# Mutating an antibody Fv against the enamine deaminase RidA

The surface covered by this antibody has two main parts: a proline-rich loop near the target's N-terminus, and a neighboring helix that presents mostly small or nonpolar side chains. The target is the enamine deaminase RidA from Micrococcales.

Target sequence: MTTQRKTTTHINPPELHASPLFSWAVRVPAGFDTIHLGGHDGVGPDGAVVGPGMAEQTRQALANLRTTVEAAGAQVTDIVAWRILYVDGADLQEGVAAFGEFWPREAAPPAITVVKVLDVGPPGALVEIEAVAAVAP

Starting Fv: VH: QVQLQQSGPGLVKPSQTLSLTCAISGDSVSIEENLWNWIRQSPSRGLEWLGRIFYSDRWKNDYALSVKSRITINPDTSKNQFSLQLNSVTPEDTAVYYCARSTVTNNSVFDIWGQGTLVTVSS VL: DIQMTQSPSSLSASVGDRVTITCRASQTIYYFLAWYQQKPGKAPKLLIYAFFYLESGVPSRFSGSGSGTDFTLTISSLQPEDFATYYCQQYYSGRTFGQGTKVEIK

In silico complex, binder last:
Amino acid sequence: MTTQRKTTTHINPPELHASPLFSWAVRVPAGFDTIHLGGHDGVGPDGAVVGPGMAEQTRQALANLRTTVEAAGAQVTDIVAWRILYVDGADLQEGVAAFGEFWPREAAPPAITVVKVLDVGPPGALVEIEAVAAVAP
Amino acid sequence: QVQLQQSGPGLVKPSQTLSLTCAISGDSVSIEENLWNWIRQSPSRGLEWLGRIFYSDRWKNDYALSVKSRITINPDTSKNQFSLQLNSVTPEDTAVYYCARSTVTNNSVFDIWGQGTLVTVSS
Amino acid sequence: DIQMTQSPSSLSASVGDRVTITCRASQTIYYFLAWYQQKPGKAPKLLIYAFFYLESGVPSRFSGSGSGTDFTLTISSLQPEDFATYYCQQYYSGRTFGQGTKVEIK
Repeated sequence: MTTQRKTTTHINPPELHASPLFSWAVRVPAGFDTIHLGGHDGVGPDGAVVGPGMAEQTRQALANLRTTVEAAGAQVTDIVAWRILYVDGADLQEGVAAFGEFWPREAAPPAITVVKVLDVGPPGALVEIEAVAAVAP
Repeated sequence: QVQLQQSGPGLVKPSQTLSLTCAISGDSVSIEENLWNWIRQSPSRGLEWLGRIFYSDRWKNDYALSVKSRITINPDTSKNQFSLQLNSVTPEDTAVYYCARSTVTNNSVFDIWGQGTLVTVSS
Repeated sequence: DIQMTQSPSSLSASVGDRVTITCRASQTIYYFLAWYQQKPGKAPKLLIYAFFYLESGVPSRFSGSGSGTDFTLTISSLQPEDFATYYCQQYYSGRTFGQGTKVEIK
């Protein structure tokens, strides 16, 4: 007797606006481990932002987030939801491009919320990324 | 590989109905991953999206506001086709008409196009 | 409706030239921009979506960039087969195309 392995389901109704960069919903079945990933900024090992630009900060924030995901025993493609906070005045398009480079095009993208804010923690930080990952048992 | 082949008359008289058909090969017209679109191109108006049909639990349509009162798009599952009907045409409806596919993950971007059909509205 | 304005309306260039075509939206469309190539007598062909993603099979000499309202298609080294008209399309709200830019080979 074989048991069916559970998988996440990405839900994108055809009548809604679509984008290759997000899903409208992700269903996670019961029994998955949930990993809550806190806010990650574009900081280097010394805790300072890696540069003044949105592209370099977003790439670094995503690299830091990958490091945390892997330390938690998961893969980047286990991420089912992002929340992206960006500072008013930051170049959103550079952030979008960095996310597009980071996420594998063949994998269904997570649910996403993007919020413009006045400030995130580290001095000069333009972006902060938090996420939820779901790992099959 | 999905391919789209158009057919229909190239001359229509004013006040009559323009009718075109798009035959699909490589996928079913009812596949839930795809949306089936009509787009036209004229020198005066350029490229214009007209509408689409898709299957999601049932057949659904979206029509451009500019033609909504005159347009109908229908599937024909037995022939694996979808159609365009545009009623009460005027010379301003003269254009090259294209059918085109979009996918549910990118539903307003058109990755596969038919060959185009010039339709002239003239007495 | 969101208006899409392309410039220039036409240009002439030599094989090997870097060609830049611009597209301006009447309001922010964020990243919801596509580029198409149309050769005479043929249907449009999708080149780029989400302002910067190359469609499968599109040569790497094509690239897209932009900012919420101002977008650029670049051909880094023009080839003879790139003679065509190029169209941008927004899809943030509705679906609106630019009027096209004709690229002619000198």

Every complex described here is a computed model, and every binding outcome is a prediction drawn from such models, not a measurement.

Binder residues carry H: for the heavy chain or L: for the light chain, and target residues have no prefix. Numbering runs sequentially along each chain, without an antibody numbering scheme. Each design is made from, and compared with, the incumbent, meaning the best design so far.

## Design 1: S to H at H:56, Y to F at L:31, F to W at L:32

In CDR-H2, H:S56 rests against P14. In CDR-L1, L:Y31 hydrogen-bonds to S19 and contacts S19, L21 and V96, while L:F32 lies against H17 and S19.

The modelled interface improves, and this design becomes the incumbent. H:H56 keeps P14 and reaches E15, forming a hydrogen bond. L:F31 gives up its hydrogen bond but adds F22, and L:W32 adds A18 and F22. Elsewhere, H:T105 pairs backbone to backbone with S19, L:A50 meets L21 and L:S67 bonds to D91, although L:Y53 leaves P20. Fuller coverage of the loop probably helps, but no single mutation can take the credit.

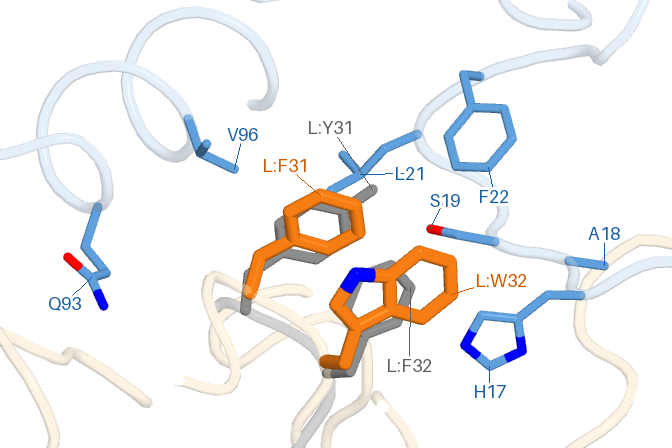
Y to F at L:31 and F to W at L:32, with old side chains gray, new ones orange, and target residues including H17, S19, L21 and F22 blue. In every panel, a dashed line is a polar contact in that particular model; the description keeps to bonds found in a majority of the models.

## Design 2: F to E at position L:31

L:F31 spans loop and helix, touching S19, L21, F22 and V96. Glutamate replaces its ring with a negative charge.

The calculation disfavors the change. L:E31 retains only L21, which suggests that a carboxylate, costly to strip of water, is a poor match for this largely nonpolar patch.

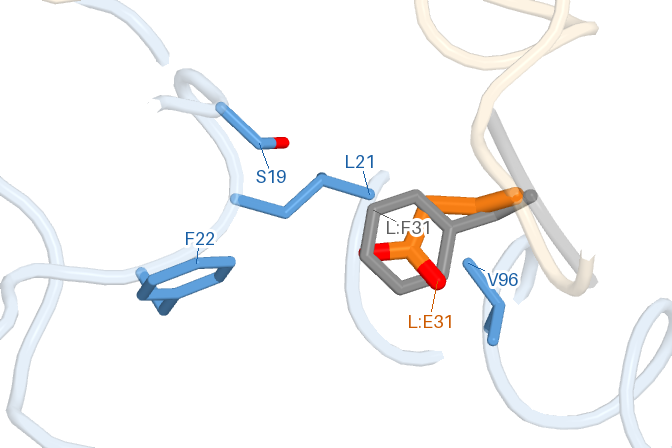
F to E at L:31, beside target residues S19, L21, F22 and V96.

## Design 3: Y to K at position L:53

The ring of L:Y53, in CDR-L2, lies against L21, G100 and R105.

With lysine there, the Fv is much less likely to bind, by the model. L:K53 hydrogen-bonds to the G100 backbone but loses the ring's packing, and light-chain contacts with D91, L92 and Q93 also disappear. A flexible chain probably cannot replace the flat ring, and its positive charge may be unwelcome near R105.

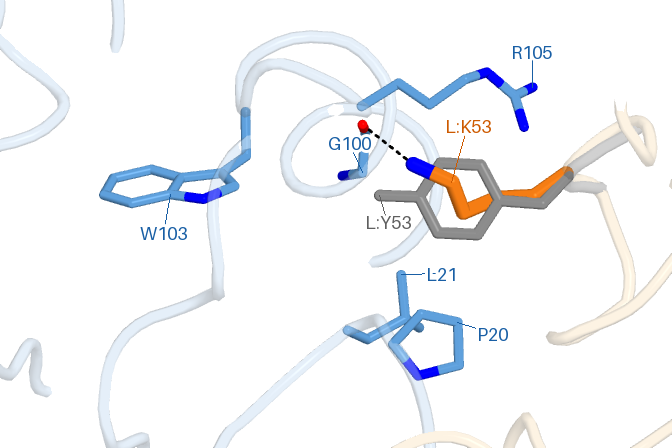
Y to K at L:53, with target residues including L21, G100 and R105.

## Design 4: T to Y at H:105, F to H at L:52

H:T105, in CDR-H3, shares a backbone hydrogen bond with S19. L:F52 covers L21, V96, A97 and G100.

This pair is strongly disfavored by the calculation. No reliable binding arrangement emerges, so there are no new contacts to read. Tyrosine may crowd the loop, or histidine may be too polar for the helix face.

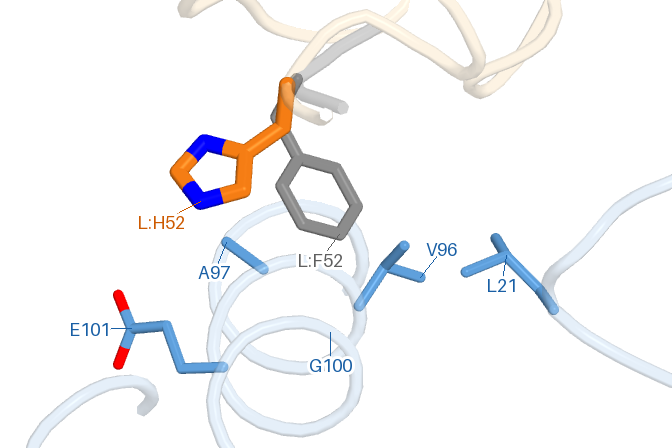
F to H at L:52, near target residues L21, V96, A97 and G100.

## Design 5: L to I at H:35, F to E at L:51

H:L35, in CDR-H1, only grazes P14, whereas L:F51 sits on the helix at Q93 and V96.

Predicted binding becomes far less likely, and the model cannot place the Fv with confidence. Exchanging a ring for a charge beside V96 is the more drastic chemistry and the likelier cause, though the isoleucine may contribute.

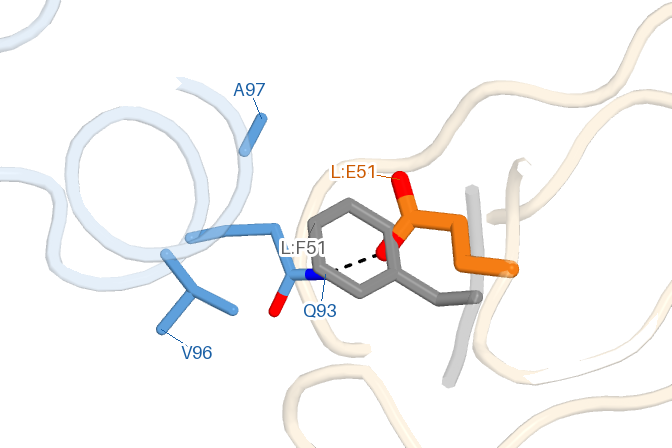
F to E at L:51, with target residues Q93, V96 and A97.

## Design 6: H to W at position H:56

H:H56 contacts P14 and E15 and hydrogen-bonds to the latter. Tryptophan offers a larger ring system.

The modelled interface deteriorates. H:W56 lies on P13 and P14 and lets go of E15. L:Y53 regains P20, but the bonds from L:S67 to D91 and from L:Y91 to H17 are lost. Of serine, histidine and tryptophan, only histidine engages E15, so a well-placed polar group seems to matter more here than size.

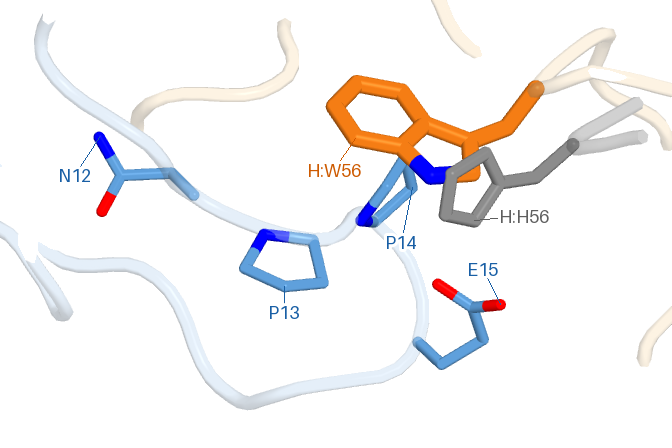
H to W at H:56, alongside target residues N12, P13, P14 and E15.

## Design 7: T to Y at H:105, F to A at L:31, L to Y at L:54

H:T105 and L:L54 use their backbones to bond with S19 and R105, respectively. L:F31 fills the space among S19, L21, F22 and V96.

By the model, this design is much less likely to bind, and its position on the target is uncertain. Alanine plausibly leaves a gap where the ring was. Tyrosine at H:105 is also suspect, since it appears in design 4 too, but neither design isolates it.

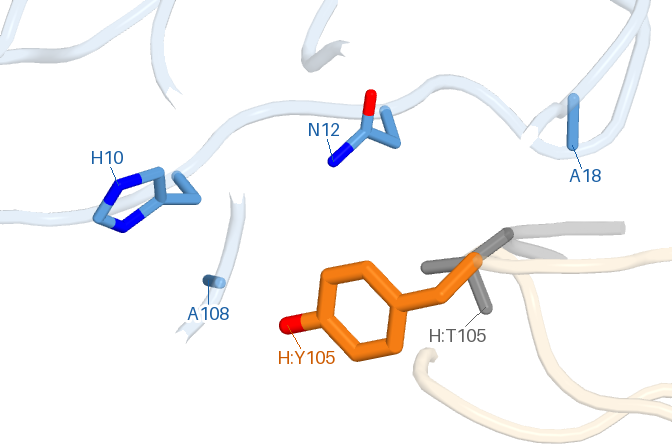
T to Y at H:105, with target residues H10, N12, A18 and A108.

## Design 8: L to M at H:35, S to T at H:108

Both residues are marginal contacts: H:L35 brushes P14, and H:S108, in CDR-H3, just reaches H17.

The modelled interface deteriorates sharply. H:M35 now presses against P14 and H:T108 against H17, yet H:F54 and H:H56 both lose E15, hydrogen bond included. The new side chains may nudge the target loop out of place. Even conservative mutations can gain contact locally at a cost elsewhere.

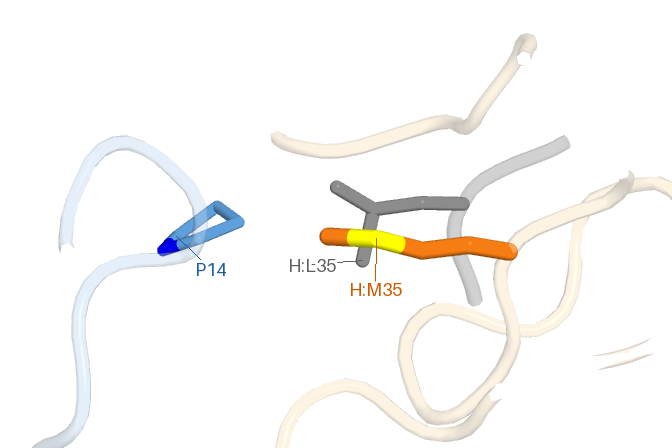
L to M at H:35, next to target residue P14.

## Design 9: Y to F at L:53, L to P at L:54

L:Y53 touches L21, G100 and R105, and the backbone of its neighbor L:L54 bonds to R105.

The calculation favors the incumbent over this pair. L:P54 preserves the backbone bond, but L:F53 keeps only L21 and G100. Further away, L:Y30 loses L92, and L:F31 loses S19 and F22. Either the missing hydroxyl or the rigidity of proline could alter how the light chain sits.

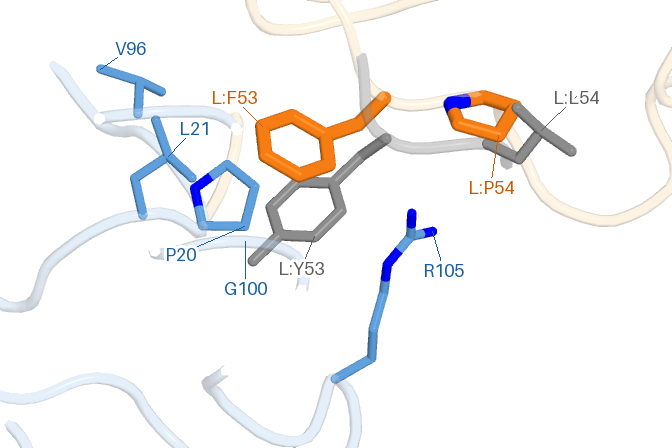
Y to F at L:53 and L to P at L:54, with target residues including L21, G100 and R105.

## Design 10: Y to L at position L:92

L:Y92, in CDR-L3, makes only glancing contact with H17.

The modelled interface is essentially unchanged in quality, and the incumbent stays. L:L92 forms a backbone hydrogen bond to H17 without evident benefit. The tyrosine ring appears to contribute little that leucine cannot.

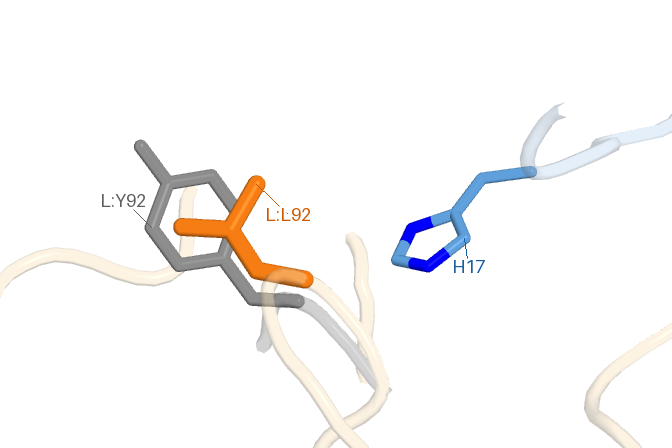
Y to L at L:92, beside target residue H17.

## Design 11: Y to S at position L:91

L:Y91 hydrogen-bonds to H17 through its backbone. Serine keeps a hydroxyl but removes the ring.

The Fv is more likely to bind, by the model, and this mutation is carried forward. L:S91 makes the same backbone bond, so the contacts do not explain the gain. Relief of crowding is one possibility.

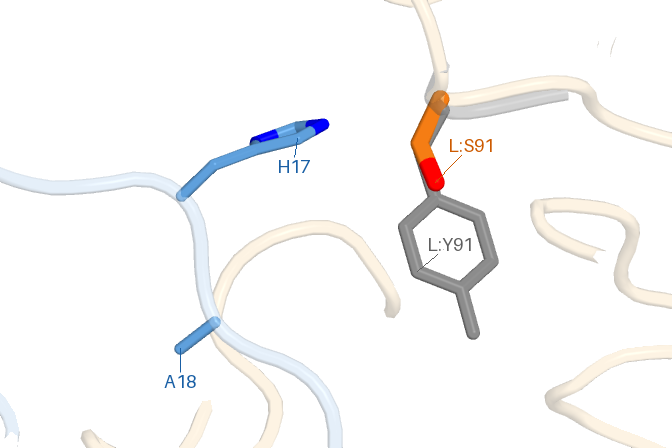
Y to S at L:91, near target residues H17 and A18.

## Design 12: Y to D at position L:49

L:Y49 is a framework residue that leans on P20 and hydrogen-bonds to R105. Aspartate brings a charge opposite to that of the arginine.

The calculation heavily disfavors it and yields no trustworthy complex. Aspartate is probably too short to reach R105 as tyrosine does, and it has no ring to lay against P20.

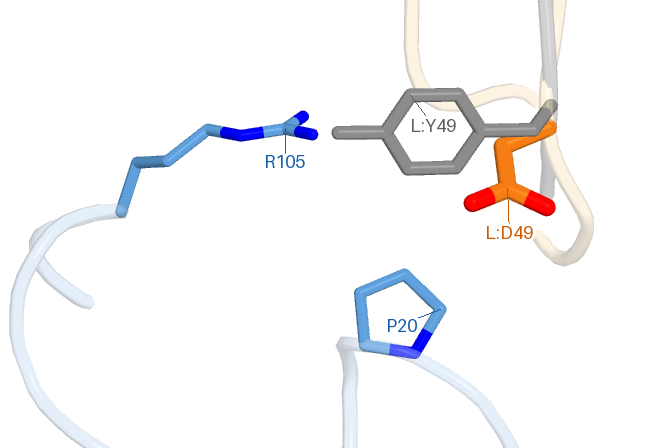
Y to D at L:49, with target residues P20 and R105.

## Design 13: F to L at H:54, F to H at L:52, L to S at L:54

H:F54 covers P14 and E15. L:F52 contacts L21, V96, A97 and G100, and L:L54 makes its backbone bond to R105.

A large deterioration of the modelled interface follows. L:S54 keeps the bond, but H:L54 holds only P14 and L:H52 only A97. H:H56 also loses E15, and L:Y30 loses L92. Thinner packing on both loop and helix is the likely cause, with each mutation's share unresolved.

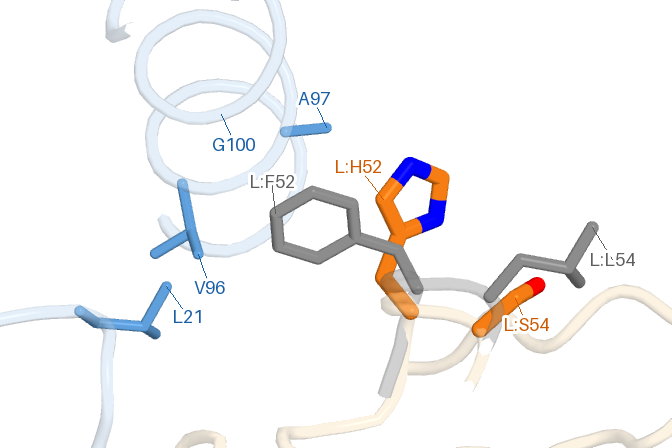
F to H at L:52 and L to S at L:54, with target residues L21, V96, A97 and G100.

## Design 14: K to N at H:60, F to Q at L:51, S to L at L:91

H:K60 forms a salt bridge with E15, L:F51 rests on Q93 and V96, and the L:S91 backbone bonds to H17.

The model finds binding far less likely and settles on no dependable arrangement. Asparagine removes the charge that pairs with E15, glutamine removes a ring from the helix, and leucine restores bulk at L:91. Any of these could be responsible.

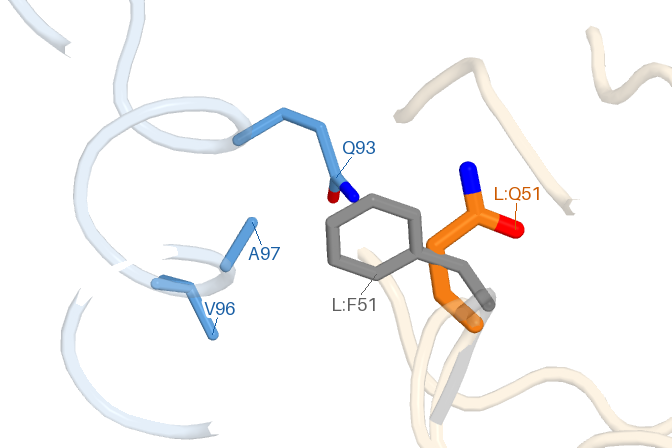
F to Q at L:51, near target residues Q93, V96 and A97.

## Design 15: V to I at H:29, Y to E at L:30

H:V29, in CDR-H1, has no consistent contact with the target. L:Y30 touches L92 and bonds through its backbone to Q93.

The pair is favored by the calculation and joins the incumbent. L:E30 preserves both interactions, H:I29 still has no regular partner, and the framework residue L:F71 now meets Q93. Position L:30 evidently does not need a ring. The added Q93 contact may help, but which mutation drives the gain is unknown.

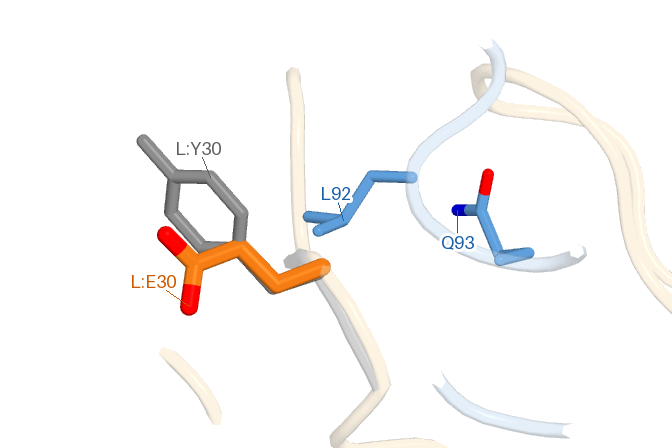
Y to E at L:30, beside target residues L92 and Q93.

## Design 16: R to E at H:52, Y to F at L:49

H:R52, in CDR-H2, lies at the fringe of P14 and E15. L:Y49 contacts P20 and hydrogen-bonds to R105.

The modelled interface deteriorates greatly. H:E52 makes no lasting contact, and L:F49 keeps P20 but loses the R105 bond. Although L:Y53 gains a bond to the G100 backbone, L:E30 loses L92, L:F51 loses Q93 and L:F52 loses V96. Repulsion between H:E52 and E15, the missing hydroxyl, or both may be to blame.

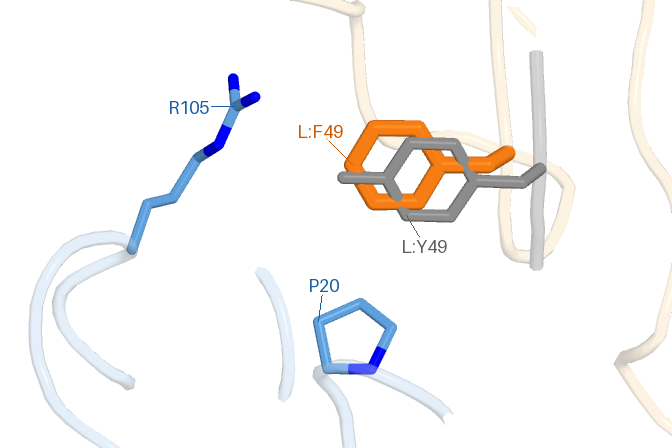
Y to F at L:49, with target residues P20 and R105.

## The final design

Design 15 is the best overall. It carries S to H at H:56, Y to F at L:31 and F to W at L:32 from design 1, Y to S at L:91 from design 11, and its own V to I at H:29 and Y to E at L:30. The calculation strongly favors it over the starting Fv and predicts its interface with confidence.

Final Fv: VH: QVQLQQSGPGLVKPSQTLSLTCAISGDSISIEENLWNWIRQSPSRGLEWLGRIFYHDRWKNDYALSVKSRITINPDTSKNQFSLQLNSVTPEDTAVYYCARSTVTNNSVFDIWGQGTLVTVSS VL: DIQMTQSPSSLSASVGDRVTITCRASQTIEFWLAWYQQKPGKAPKLLIYAFFYLESGVPSRFSGSGSGTDFTLTISSLQPEDFATYYCQQSYSGRTFGQGTKVEIK

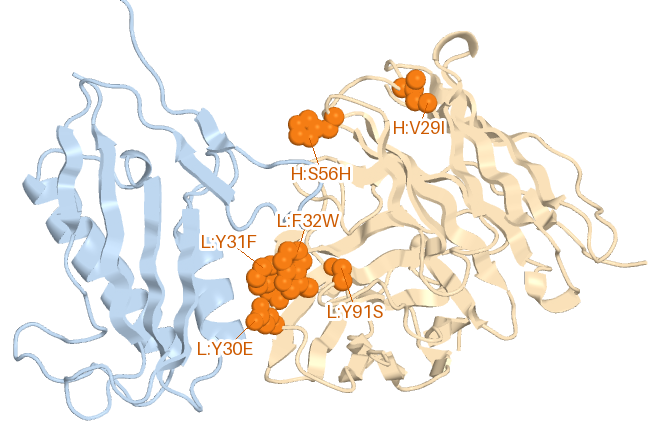
The whole final complex, with the target pale blue, the binder pale orange, and side chains that differ from the start as orange spheres.

## What this target wants from a binder

Around P14 and E15, the predictions favor phenylalanine at H:54, a hydrogen-bonding histidine at H:56 and a positive charge at H:60. H:N107, never mutated, bonds to the loop backbone at P14, L16 and A18.

Across the rest of the loop and the helix, they favor aromatic rings: phenylalanine at L:31, L:51 and L:52, tryptophan at L:32, and tyrosine at L:49 and L:53 beside R105. Single mutations support the choices at H:56, L:31, L:49 and L:53, while the others rest on combined changes. Where the hydrogen bond comes from the binder's backbone there can be more freedom: L:91 prefers serine to tyrosine, L:30 accepts glutamate, and L:92 tolerates leucine.

The predictions argue against replacing the central light-chain rings with charged residues, and against added bulk in the heavy chain that comes at the expense of its hold on E15.